Redesigning a minibinder against TsaE

The target is TsaE from a Flavobacteriales bacterium, a protein involved in making the tRNA modification threonylcarbamoyladenosine. The site is a face of its strands, together with neighbouring loops and a helical segment, and the binder is an 82-residue design that engages it with two helices. All structures and binding changes here are computed predictions, and none has been measured.

Target sequence: MTRTFEATSLDELKAVARFVIENQDLSNLILLDGEMGTGKTTLVKTIMAMKGVHEVSSPTFAIVNRYDSDDGAFFHFDLYRIEEMEELYDIGFEEYLESGSPCLIEWPQILYPTLDQPFIKIAIEMIDERRIFTISLPEVN

Starting binder: PSNGLTEKEKEELLEILTETYEEIEKIENKLMNALRILYKKSLRKGASKEVIDNIEGMIGILYNISLSVDRIHAKTIVAIRR

Modelled complex:
């Protein structure tokens, strides 16, 4: 199932974040696709704020940041600088996926050859100063 | 700044676009699943590095196609809403 949002304001962005949170029981793996400057990190901050996380920083120099939310641990990955899967295995990436905690992953392209679990995909596009969010949910099993 | 469509016409076109995007995504997912199965079976059978690299390349091409479809989808939404 796929749903599309246009979200320019923070209030509109909250609707996007709410939809993701409401469907999070389908998968803890959330992949964010979008070019730089399309609002990926802003959406992550919005999701985390709604889950009660008040200190969110981009993992620009770290691959993963752990946050504590009202519902438990929450992991934010930025894979922009990752060139090989071995770099992810070295930090225990599979353990994060198996933890049961949500994993929000920016720049997820390197994962696709090995990815074999359900995931939520968020495609973010900026077209003529409009932000279009296309959210694809995994098939229900 | 307007394309001349009524609100009803915009809603009808957006519905068609959503249905079309979902069908394209289903086809992409079927092909991606087939490529992942090929990848995993090839690894288990000890295929050469060249075979594995080729399958990874095909997965990468499909991923880039998916990104292009996402961009066209977003551009069409904006065009309809203009």

The binder's first helix runs from the target's T2 and S136 to its P113, L115 and D116. The second passes from the target's Y112 and D33 across K121 and E125 to I127 and I132. Each trial mutates the parent sequence, meaning the best design so far, and is compared with it.

1. Put simply, I59V, Y63D and R71N together are predicted to make the binder stick much less tightly. In the parent, these second-helix residues all meet the target: I59 lies against Y112 and P113, Y63 hydrogen-bonds to D33 and contacts Q109 and Y112, and R71 pairs with E125. The variant has no reliable pose to inspect. Shortening these side chains and bringing an acid towards the target's D33 could each hurt, and the effects cannot be separated.

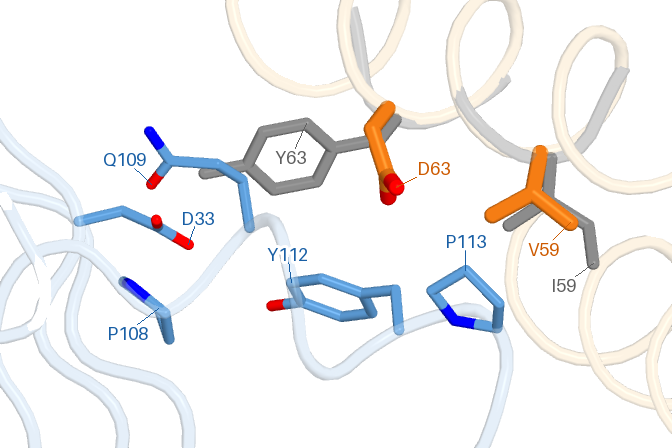
Y63D and I59V overlaid on the parent's pose near target D33, Y112 and P113, with old side chains gray, new ones orange and target residues blue. Dashes in these pictures mark polar contacts in a single prediction; the text follows the consensus of the predictions, so the two can differ.

2. For predicted binding, R36Y with I59Y is strongly detrimental. From the first helix, R36 donates hydrogen bonds to the target backbone at Y112 and L115, next to the patch I59 covers. Tyrosine cannot reproduce arginine's spread of donors, and two new rings may crowd this corner, though the variant's placement is too uncertain to confirm either idea.

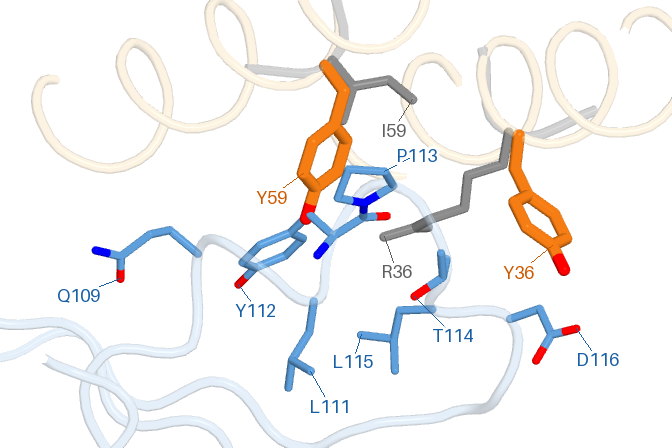
R36Y and I59Y overlaid on the parent's pose near target Y112, P113 and L115.

3. If R36K, I59V and Y63F are made, binding is likely to be far poorer, and the model finds no convincing complex. Each mutation looks conservative, but lysine offers less hydrogen bonding to the target backbone, valine has less reach towards the target's P113, and phenylalanine lacks the hydroxyl suited to its D33. I59V also appears in trial 1, but is never tested alone.

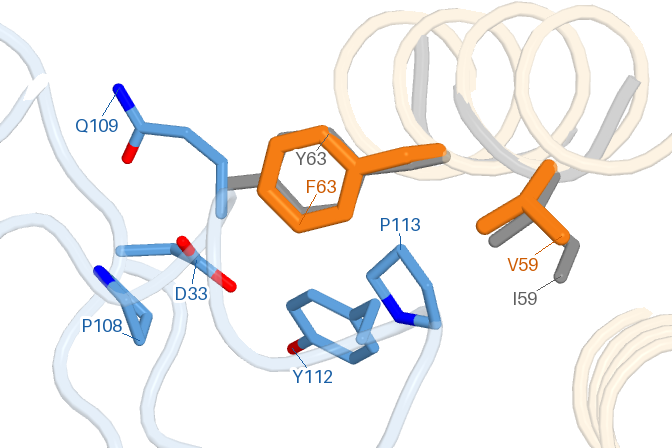
Y63F and I59V overlaid on the parent's pose near target D33, Y112 and P113.

4. Grafting S66Q onto the parent sequence loosens its predicted grip. S66, on the second helix, hydrogen-bonds to the target's K121. Glutamine may be too long to keep that geometry, but with no dependable pose this remains an inference.

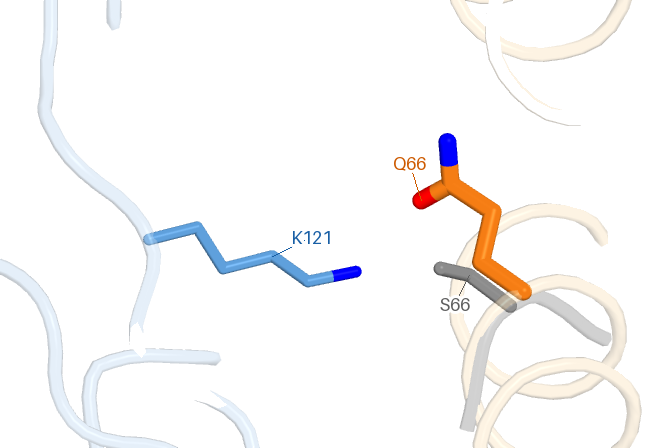
S66Q overlaid on the parent's pose beside target K121.

5. With A74Y, the binder is predicted to underperform the parent by a wide margin. The methyl group of A74 nestles against the target's E125, I127 and I132. The variant cannot be placed with confidence, and the likeliest reason is that a ring does not fit where the helix lies so close to the strands.

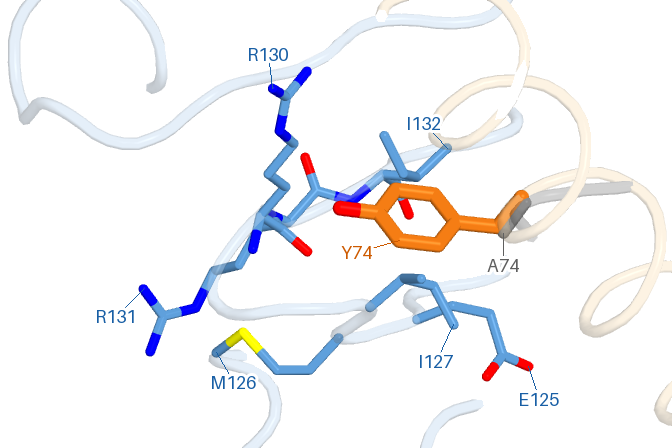
A74Y overlaid on the parent's pose near target E125, I127 and I132.

6. Put simply, Y39S should make the binder stick much less tightly, according to the model. Y39, on the first helix, rests on the target's P113, and aromatic rings make good partners for proline. Serine offers almost none of that surface, which probably explains why no well-defined complex emerges.

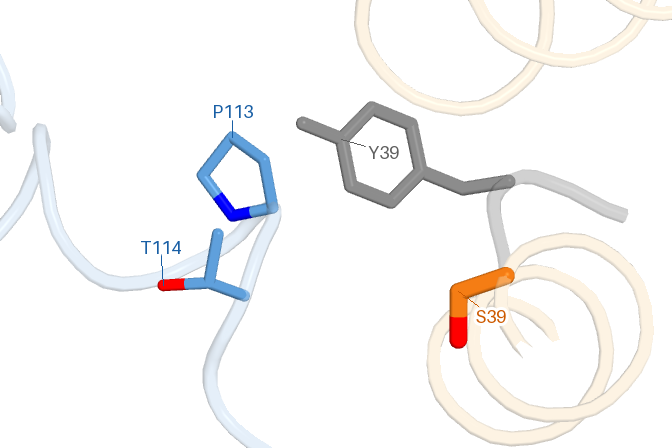
Y39S overlaid on the parent's pose near target P113 and T114.

7. For binding to the target, L67R is predicted to be beneficial. L67 puts a purely hydrophobic side chain from the second helix against the target's D33. Arginine keeps that contact and adds a salt bridge to the target's E35, so positive charge seems a better match for this acidic patch. L67R is carried forward.

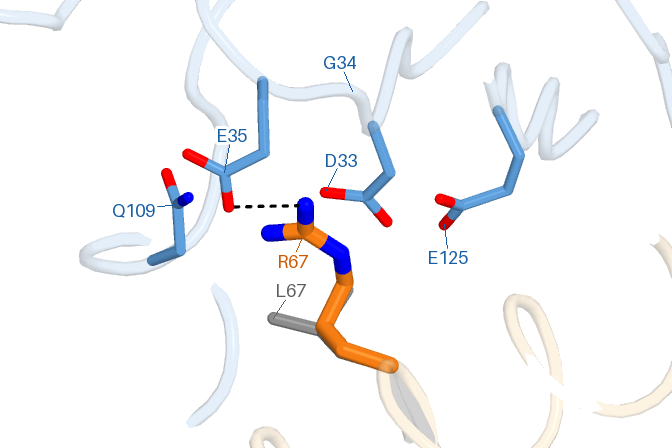
L67R beside target D33, E35 and E125.

8. If Y63R and S66D are made, predicted binding is comparable. R63 replaces tyrosine's hydrogen bond to the target's D33 with a salt bridge, and both touches and hydrogen-bonds to its Y112. D66 pairs with the target's K121 but sits near the like-charged D33. Meanwhile the binder's R67 loses the target's D33 and E35, and its E25 lets go of the target's T2. Gains and losses apparently cancel, and the parent stays.

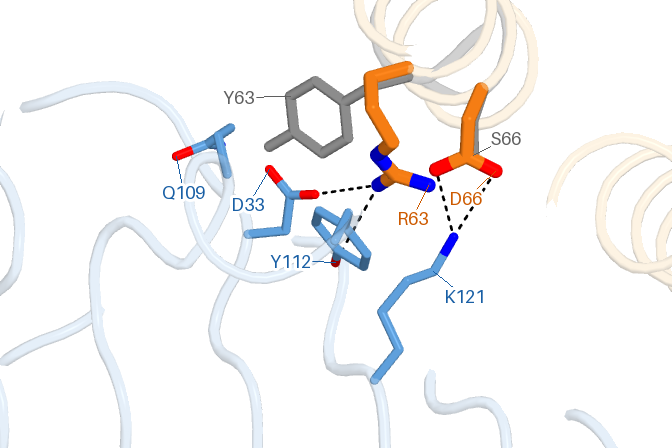
Y63R and S66D among target D33, Y112 and K121.

9. Grafting I59M, A74V and V78K onto the parent greatly loosens its modelled grip, leaving no trustworthy pose. V78 normally sits against the target's I127, R130 and I132, so lysine would bring a charge to a largely hydrophobic patch beside another positive residue. Valine may also crowd position 74, and methionine reshapes the contact with the target's Y112 and P113. Any of these could be responsible.

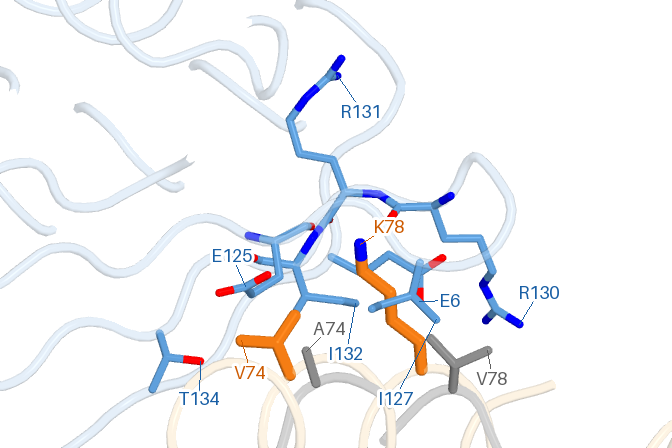
V78K and A74V overlaid on the parent's pose near target I127, R130 and I132.

10. With E22Y, K26H and A74F, the binder is expected to fall far below the parent. On the first helix, E22 hydrogen-bonds to the backbone of the target's T2, while K26 only grazes its E139. The variant's position is unresolved. Another ring at 74 fits the crowding proposed in trial 5, though losing E22 may contribute too.

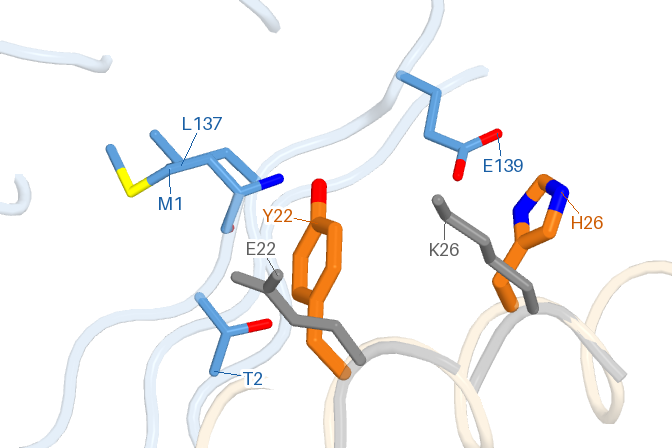
E22Y and K26H overlaid on the parent's pose near target M1, T2 and E139.

11. Put simply, Y63H with R81A makes the binder stick less tightly in the prediction. H63 still contacts the target's Q109 and Y112 and hydrogen-bonds to Q109, but no longer reaches D33. At the end of the second helix, A81 gives up arginine's salt bridge to the target's E6 and just brushes its R130. Either lost link to an acid could account for the decline.

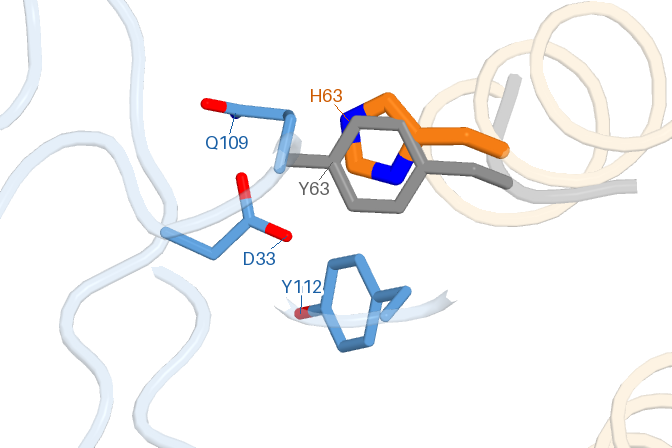
Y63H beside target D33, Q109 and Y112.

12. For predicted binding, S42A is beneficial. Neither side chain at this first-helix position makes a lasting contact with the target, so direct contacts do not explain the gain. Elsewhere, the binder's R36 now lies against the target's P113, and R67 forms a salt bridge with its E125. Alanine favors helices more than serine does and may steady the binder. S42A is carried forward.

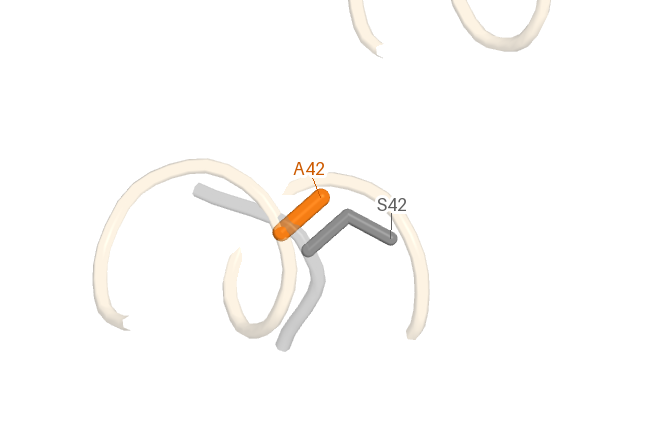
S42A, with no target residue close enough to be drawn.

13. If G60N and I77W are made, binding is likely to be better. Both lie on the second helix. W77 keeps isoleucine's contacts with the target's T4 and I132 and extends to E6, while N60 lightly touches the target's Q109, where glycine had no regular partner. The broader ring is a plausible source of the gain, but neither mutation is isolated. Both are carried forward.

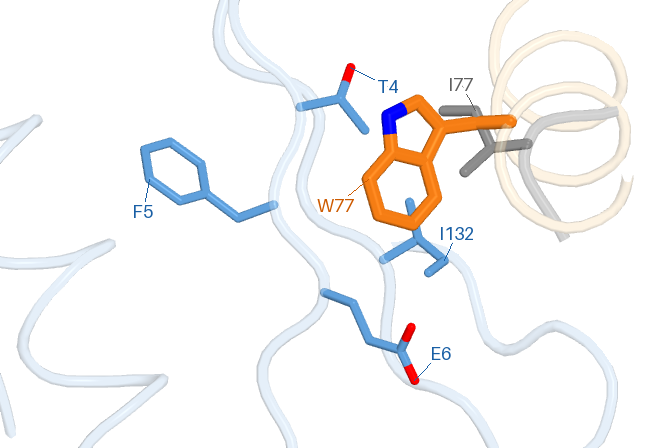
I77W beside target T4, E6 and I132.

14. Grafting E28I onto the parent leaves its predicted grip essentially unchanged. This first-helix position has no persistent contact with the target as either residue, so the added hydrophobic surface seems to find no use. The binder's E25 loses its hydrogen bond to the target's T2 without evident cost, and the parent stays.

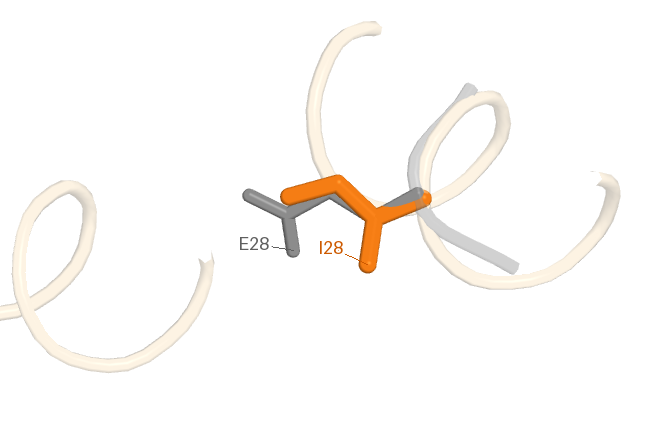
E28I, with no target residue close enough to be drawn.

15. With W77N, the binder is predicted to do far worse than the parent. Tryptophan spans the target's T4, E6 and I132, whereas asparagine only skims T4. The binder's H73 shifts its hydrogen bond from the target's T4 to T134, and R67 picks up the target's E35, evidently without compensating. Since isoleucine also serves here, the position appears to need hydrophobic bulk.

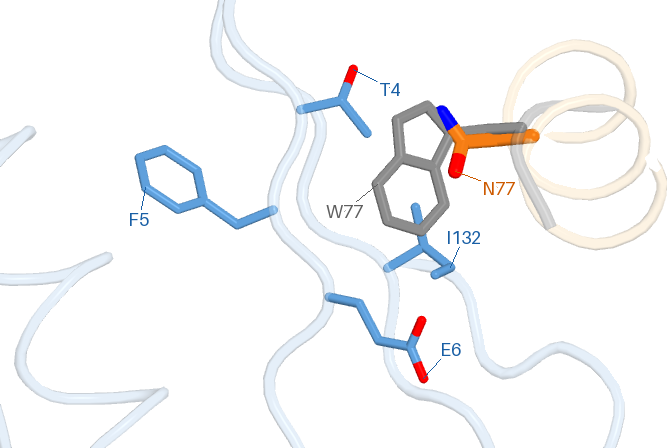
W77N beside target T4, E6 and I132.

16. Put simply, P1S, E56L and S66Q together are predicted to make the binder stick more tightly. L56, on the second helix, settles against the target's P113, which glutamate did not engage. Q66 gives up the hydrogen bond to the target's K121 and only grazes its Y112, and position 1, in the terminal loop, remains out of contact. Because S66Q alone lowered the prediction in trial 4, the new leucine may outweigh its cost, or the changed parent may tolerate it better. All three are kept.

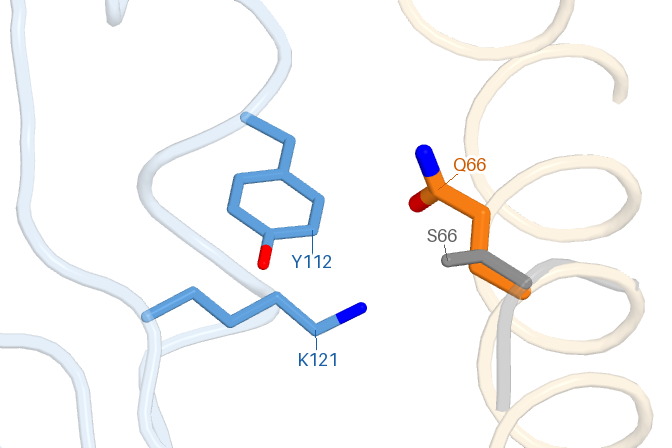
S66Q near target Y112 and K121.

The best design is the product of trial 16, carrying P1S, S42A, E56L, G60N, S66Q, L67R and I77W. Its predicted binding is far better than at the start, and its interface is modelled with confidence, with N60 now hydrogen-bonding to the target's Q109.

Final binder: SSNGLTEKEKEELLEILTETYEEIEKIENKLMNALRILYKKALRKGASKEVIDNILGMINILYNIQRSVDRIHAKTWVAIRR

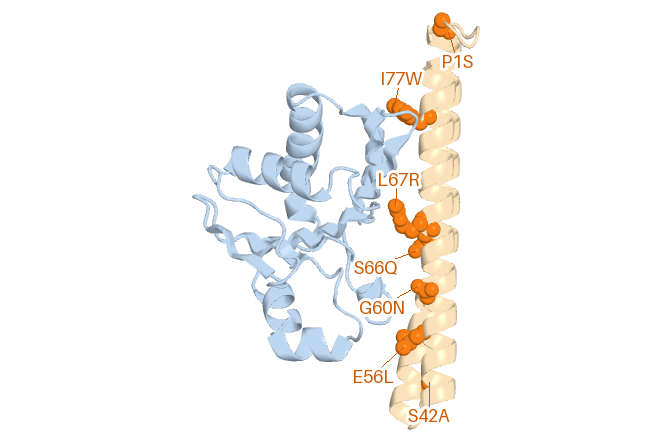
The final complex, with the target pale blue, the binder pale orange and side chains that differ from the start as orange spheres.

The predictions favor hydrophobic cover at both ends of this site. Around the target's Y112 and P113, that means an aromatic residue at binder position 39, supported by L56 and I59, with R36 bonding to the backbone. Over the target's T4, I127 and I132, it means a bulky hydrophobic residue at 77, alanine at 74 and valine at 78. Between these patches, the target's acidic D33, E35 and E125 suit arginine at binder positions 67 and 71 and a long hydrogen-bond donor such as tyrosine at 63, while the binder's D70 pairs with the target's K121. Away from the interface, alanine is preferred to serine at binder position 42. The clearest things to avoid are a ring at 74 and a small polar residue at 39 or 77. Changes at 36, 59, 63, 71 and 78 also call for caution, although that evidence comes only from combined mutations.